The starting design is a nanobody directed at a HigB family toxin, part of a type II toxin-antitoxin system from Pseudomonadota. All structures and outcomes described here are predictions from a model, and none has been checked by experiment.

Target sequence: MRIISKTALVQFWTAHPQAESRLQAWYAALSKCQASDFNELKQTFSTADYVPKKYTVFDVGGNAYRVIAVIHYNTQMAYIRAVLTHAEYDKWTKDNRGK

Starting nanobody: QLQLVESGGGLVQAGGSLRLSCTASGFTYDMGWFRQGPGKEREFVASISRNDGSTNYADSVKGRFTISRDNAKNTLYLQMNSLKSEDTAVYYCAATEFIVFDLEADPDFATYWGKGTRVTVSS

Predicted structure:
């Protein structure tokens, strides 16, 4: 898929240097991925989760990081919306997913 | 819990200028301004990144409004120039708990909200 954009990853690993190698590996894997739907995507990213109504959430570095993206399968485009630590994601889901 | 307090709203004539401020009680990642006009849904106005100071503006305010922040003071600003009657709204400060690439596209990532400050633009 084409990923928009690596800038979001660079901003995150500038603040979290230990994440760089793991996020680079994730970027490379998703760039090579040609999944046509979420079920196919999970063959490459087995821990990926779909959040209704638009987000795909990737686990990166085991359970250390999350990447939240919007995937357009028909155009093979992936739009990064946020990059979080595990703790930030857990807090965000607790505060917001129940609304 | 993080608190956001807006100030600087008021009555101003069309063509005039106004500066809004928002003070955060602690650390924030990205911050932005949203507004809700009479009988309208809340809409994005502008955002600014903590890390690199990157800004994004709604098309309706580009060239007229300037967002800025002072990280040392935990304060967000919105300089509003060339005000129009359609700018009449309650303006809300918003902040994120994490780095967000496009707060306009994903306002649900704004976890902290102020109570708002009213701006009225008279003709």
């Amino acid at each position: 898929m084409r990923i928009i954009s690596k800038t979001a990853l660079v901003q995150f690993w500038t603040a979290h240097p230990q994440a760089e190698s793991r996020l680079q590996a994730w970027y490379a894997a998703l760039s090579k991925c040609q999944a046509s739907d979420f079920n196919e995507l999970k063959q490459t990213f087995s821990t990926a989760d779909y959040v209704p109504k638009k987000y795909t959430v990737f686990d990166v570095g085991g359970n250390a990081y999350r990447v939240i993206a919007v995937i357009h399968y028909n155009t093979q485009m992936a739009y990064i919306r946020a990059v979080l630590t595990h703790a930030e994601y857990d807090k965000w889901t607790k505060d917001n997913r129940g609304k | 819990q993080l608190q956001l307090v807006e100030s600087g709203g008021g009555l101003v004539q069309a063509g005039g200028s106004l500066r809004l401020s928002c003070t955060a009680s602690g650390f924030t990642y990205d911050m932005g301004w949203f507004r809700q006009g009479p009988g309208k849904e809340r809409e994005f106005v502008a955002s600014i990144s903590r890390n690199d100071g990157s800004t994004n503006y709604a098309d309706s305010v580009k060239g007229r409004f300037t967002i800025s922040r002072d990280n040392a003071k935990n304060t967000l600003y919105l300089q509003m120039n060339s005000l129009k009657s359609e700018d009449t709204a309650v303006y809300y400060c918003a902040a994120t708990e994490f780095i967000v690439f496009d707060l306009e596209a994903d306002p649900d990532f704004a976890t902290y909200w102020g109570k708002g400050t009213r701006v009225t633009v008279s003709s």

Residues are numbered sequentially along each chain, not by an antibody scheme. The nanobody meets the toxin mainly through its CDR3 loop. Its Phe98, Ile99, Phe101 and Phe109 lie against a surface of strands and helices, while its Asp106 forms salt bridges with target Lys54 and Arg81, and its Glu97 with target Lys91. In CDR2, Asn51 and Asp52 hydrogen-bond to target Gln11.

## T111L

The T111L mutant scores below the starting design. Binder Thr111, near the end of CDR3, only grazes target Trp92 and Asn96, yet with the larger, nonpolar leucine the model cannot place the nanobody reliably. Such light contacts do not explain the loss.

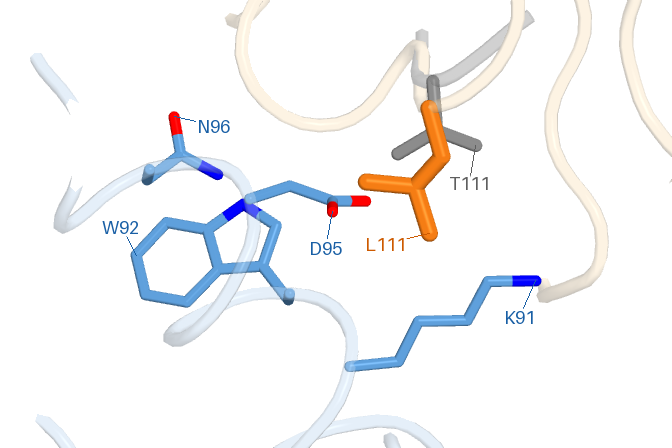
T111L near target Trp92 and Asn96, with the old side chain in gray, the new one in orange and target residues in blue. Dashes in these pictures mark polar contacts in a single prediction; the text counts only contacts that most of the models share.

## V100D

With V100D, the modelled interface deteriorates. Binder Val100 makes only marginal contact with target Arg81. Aspartate could in principle pair with that arginine, but no dependable binding mode emerges. A charge may be poorly tolerated in this hydrophobic stretch of CDR3.

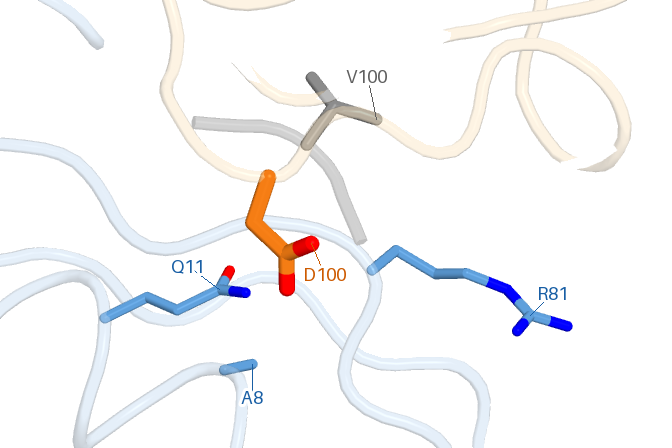
V100D laid onto the earlier design's pose, with target Ala8, Gln11 and Arg81.

## F109Y

By the model, F109Y makes the nanobody less likely to bind. Binder Phe109 nestles among target Tyr55, Ile68, Arg81, Ala82 and Trp92. Tyrosine adds only a hydroxyl, but the pose becomes uncertain, suggesting that this largely nonpolar pocket lacks either room or a hydrogen-bond partner for it.

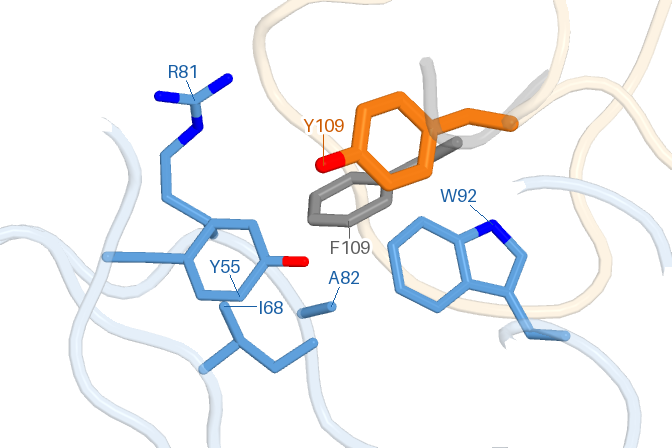
F109Y among target Tyr55, Ile68, Arg81, Ala82 and Trp92.

## N51Y

The CDR2 swap N51Y scores about level with the starting design and is not kept. Binder Asn51 hydrogen-bonds to the backbone of target Gln11, whereas tyrosine rests against target Gln11 and Thr14. The hydrogen bond from binder Asp52 to Gln11 also disappears, so the added packing may simply offset the lost polar contacts.

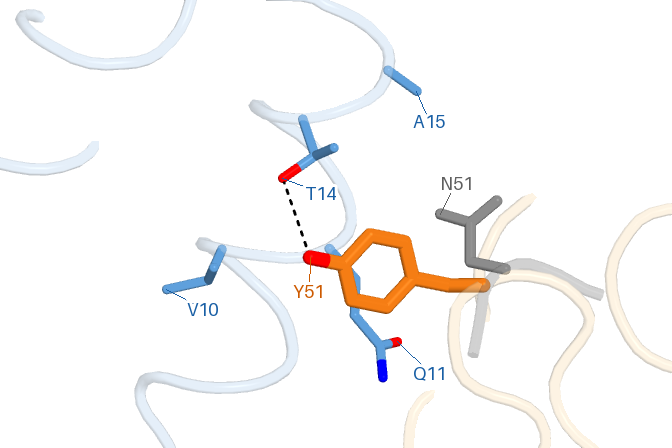
N51Y beside target Gln11 and Thr14.

## D102E

D102E scores below the starting design. Binder Asp102, in CDR3, just brushes target Arg81. Glutamate keeps the charge and adds one methylene, yet leaves the model unsure how the nanobody sits. The contacts offer no clear reason.

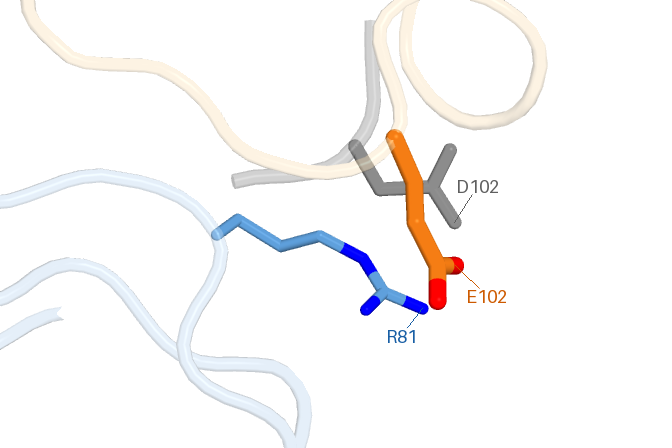
D102E next to target Arg81.

## F109W

The modelled interface deteriorates with F109W. Phenylalanine at binder position 109 fits between the target's strands and its helical Trp92, but the tryptophan mutant has no well-defined placement. The double ring is probably too bulky for the pocket.

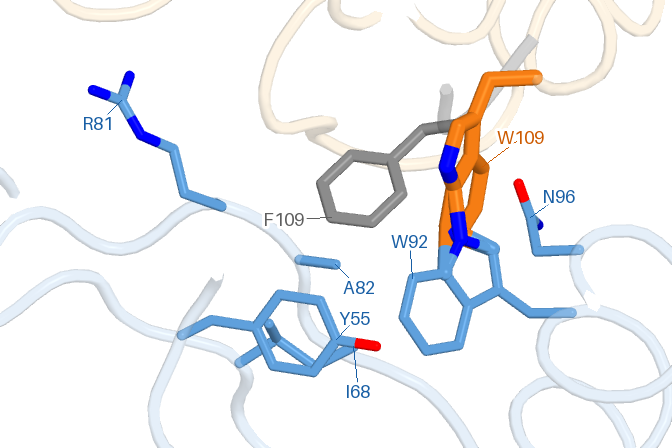
F109W with target Tyr55, Ile68, Arg81, Ala82, Trp92 and Asn96.

## F98M

The F98M mutant is predicted to be less likely to bind than the starting design. Binder Phe98 spans target Ala82 and Leu84 on a strand and Glu88 and Trp92 on a helix. With methionine the model settles on no clear pose, perhaps because a slim, flexible chain cannot cover this patch as a flat ring does.

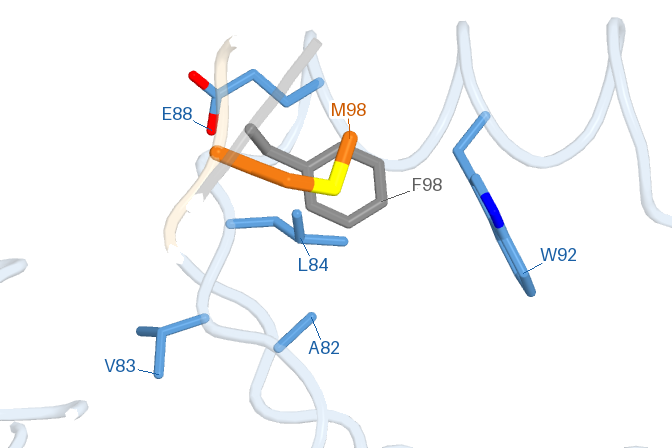
F98M facing target Ala82, Leu84, Glu88 and Trp92.

## F101V

F101V scores above the starting design and becomes the running best. Binder Phe101 lies against target Ala8 and Arg81 and makes a backbone-to-backbone hydrogen bond with Arg81. Valine keeps both interactions with Arg81 and trades Ala8 for Ile80, on the target's strand. Beta-branched residues favor an extended backbone, which may suit this strand-like pairing. The gain comes even though binder Asn51 loses its hydrogen bond to target Gln11.

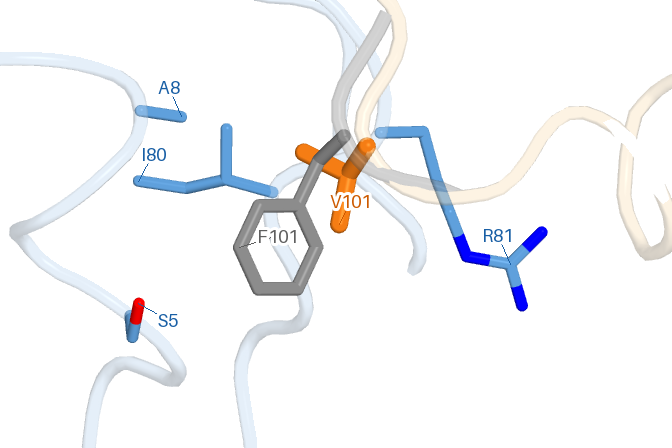
F101V with target Ala8, Ile80 and Arg81.

## D106E

Added to F101V, the D106E swap scores far below the running best. Binder Asp106 hydrogen-bonds to target Tyr55, forms a salt bridge with target Arg81 and sits close against both. Glutamate carries the same charge, but the complex is no longer predicted with confidence. These polar contacts appear to depend on the shorter reach of aspartate.

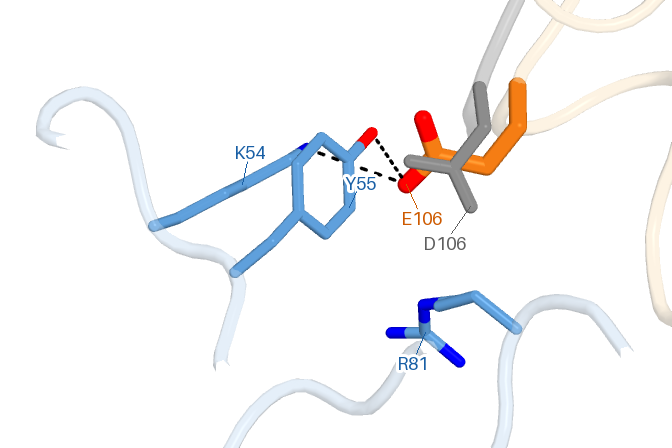
D106E near target Lys54, Tyr55 and Arg81.

## N51M

The modelled interface improves with N51M, which is carried forward alongside F101V. Binder Asn51 by now scarcely reaches target Gln11, and methionine restores contact by lying against it. Unlike the earlier tyrosine swap, this one has no Asn51 hydrogen bond to give up, which may partly explain the difference. A close approach between the like charges of binder Glu97 and target Asp95 also disappears and could contribute.

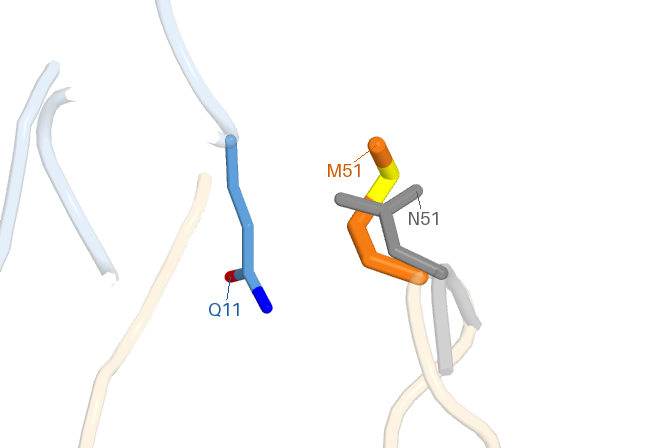
N51M beside target Gln11.

## F109E

By the model, the F109E mutant is far less likely to bind than the running best. The swap removes the binder ring that fills the pocket around target Tyr55, Ile68 and Trp92, and no reliable pose remains. Burying a carboxylate there probably costs more than nearby target Arg81 can repay.

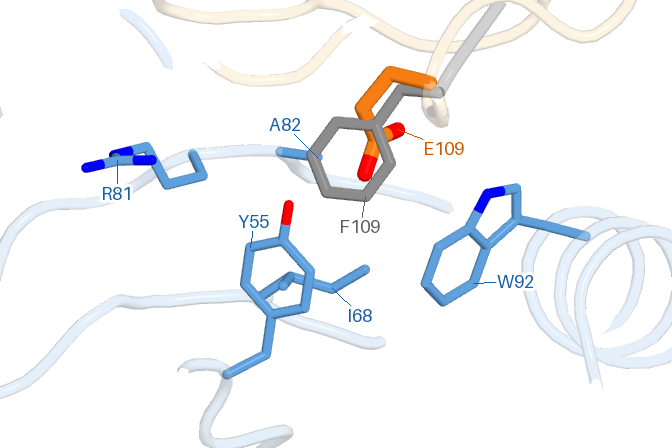
F109E laid onto the earlier design's pose, among target Tyr55, Ile68, Arg81 and Trp92.

## F109Y with N51M and F101V

Repeated on the design carrying N51M and F101V, F109Y scores far below the running best. Binder Phe109 has the same target neighbors as before, and tyrosine again leaves the placement unresolved. A loss in both backgrounds suggests that the pocket itself disfavors the hydroxyl.

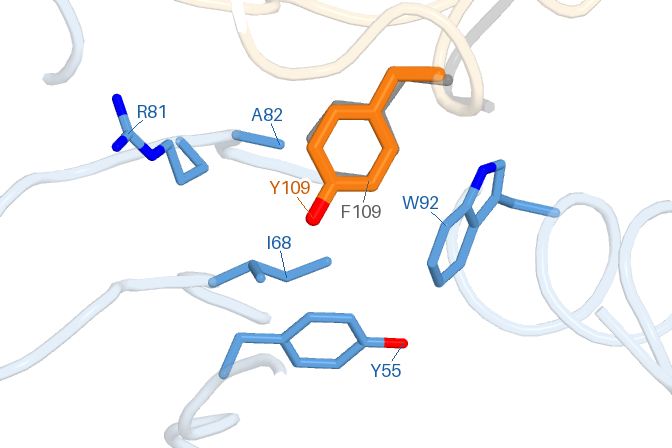
F109Y surrounded by target Tyr55, Ile68, Arg81, Ala82 and Trp92.

## V100L

With V100L, the modelled interface deteriorates sharply. Binder Val100 skims target Arg81, and leucine adds only a faint contact with target Ala82. Meanwhile, binder Phe109 loses its packing against both residues. Together with V100D, this suggests that valine helps shape the loop and seat Phe109, despite touching little of the target itself.

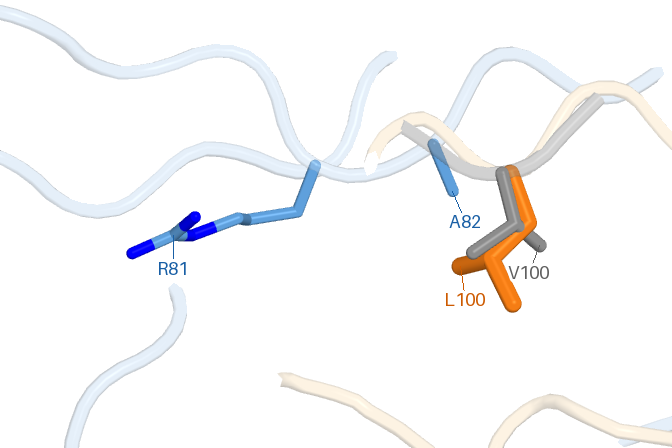
V100L near target Arg81 and Ala82.

## F109M

F109M leaves the modelled interface about as good as before, and the running best keeps phenylalanine. Binder Met109 still meets target Tyr55, Ile68, Ala82 and Trp92, though no longer Arg81. Set beside the tyrosine, tryptophan and glutamate mutants, this implies that the pocket needs a nonpolar side chain of suitable size, which need not be aromatic.

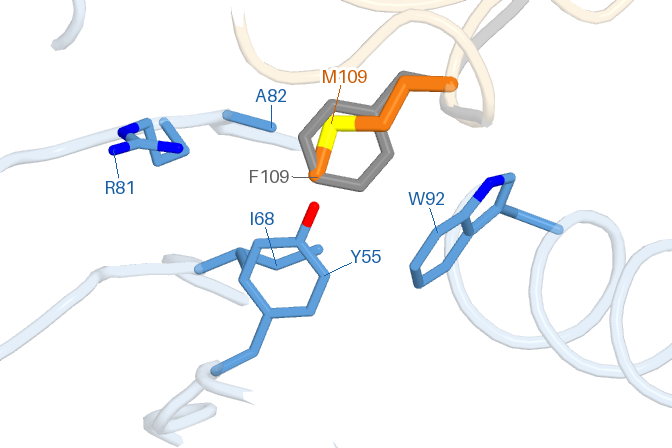
F109M among target Tyr55, Ile68, Arg81, Ala82 and Trp92.

## Y112K

The model rates the Y112K mutant more likely to bind, and the swap joins N51M and F101V in the running best. Binder Tyr112, at the end of CDR3, hydrogen-bonds to target Lys91, whereas lysine makes no lasting contact with the toxin. The contacts therefore do not account for the gain.

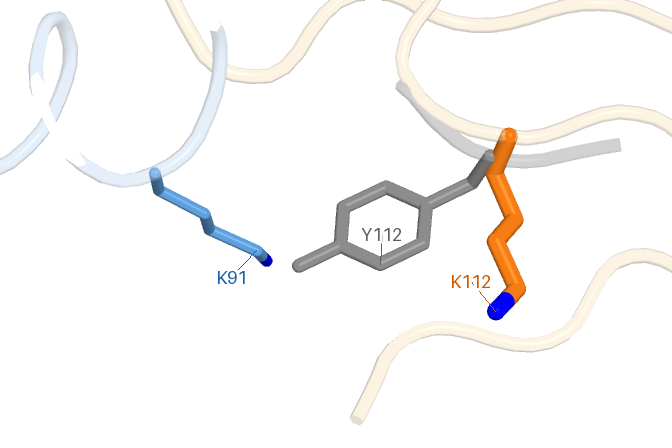
Y112K and target Lys91.

## D106Y

D106Y scores far below the running best and is not kept. Binder Asp106 forms salt bridges with target Lys54 and Arg81 and a hydrogen bond with target Tyr55. Tyrosine lies against target Tyr55, Val70 and Arg81 but makes none of those polar interactions. Taken with D106E, this suggests that the site requires both a negative charge and a short side chain.

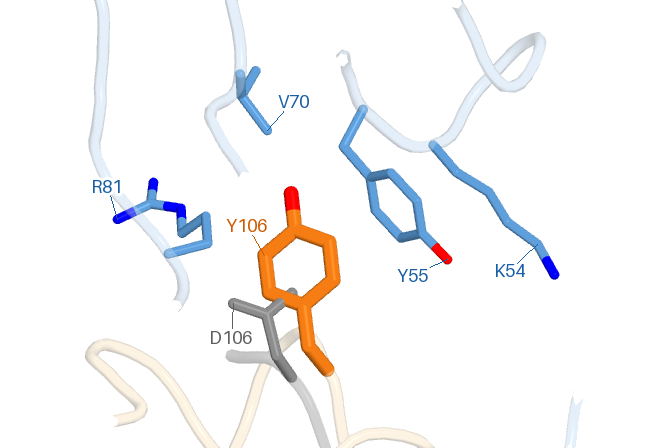
D106Y with target Lys54, Tyr55, Val70 and Arg81.

## The final design

The best design overall carries N51M, F101V and Y112K. It scores far above the starting design, and its interface is predicted with confidence.

Final sequence: QLQLVESGGGLVQAGGSLRLSCTASGFTYDMGWFRQGPGKEREFVASISRMDGSTNYADSVKGRFTISRDNAKNTLYLQMNSLKSEDTAVYYCAATEFIVVDLEADPDFATKWGKGTRVTVSS

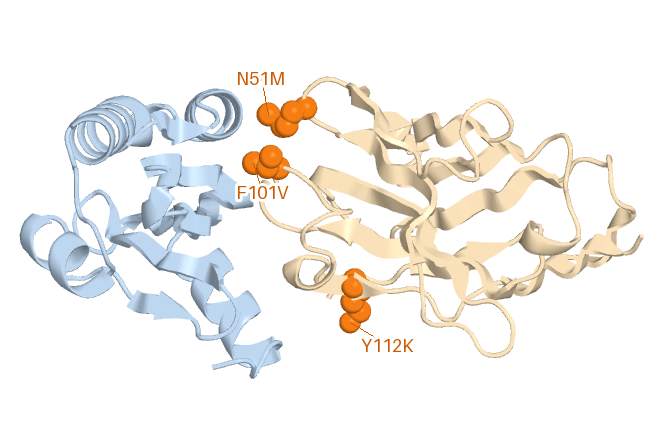
The whole final complex, with the target in pale blue, the binder in pale orange and the side chains that differ from the start as orange spheres.

## What the target wants from a binder

The predictions favor a CDR3 that covers the toxin's nonpolar surface and pairs with its strand. Binder Phe98 and Phe109 both engage target Ala82 and Trp92, with phenylalanine preferred to methionine at 98 and either acceptable at 109. Binder Ile99 and Val101 make backbone hydrogen bonds with target Val83 and Arg81, respectively, and valine suits 101 better than phenylalanine does.

Around this core, the model favors a short, acidic Asp106 on the binder, facing target Lys54, Tyr55 and Arg81. Binder Met51 rests on target Gln11, binder Glu97 pairs with target Lys91, and the backbone of binder Asp108 hydrogen-bonds to target Trp92. Lysine is preferred to tyrosine at binder position 112, although it makes no persistent contact.

On the binder, the predictions argue against polar, charged or oversized side chains at 109, and against longer or neutral ones at 106. They also favor keeping Val100, Asp102 and Thr111, where contact with the toxin is slight but every swap tried scores lower.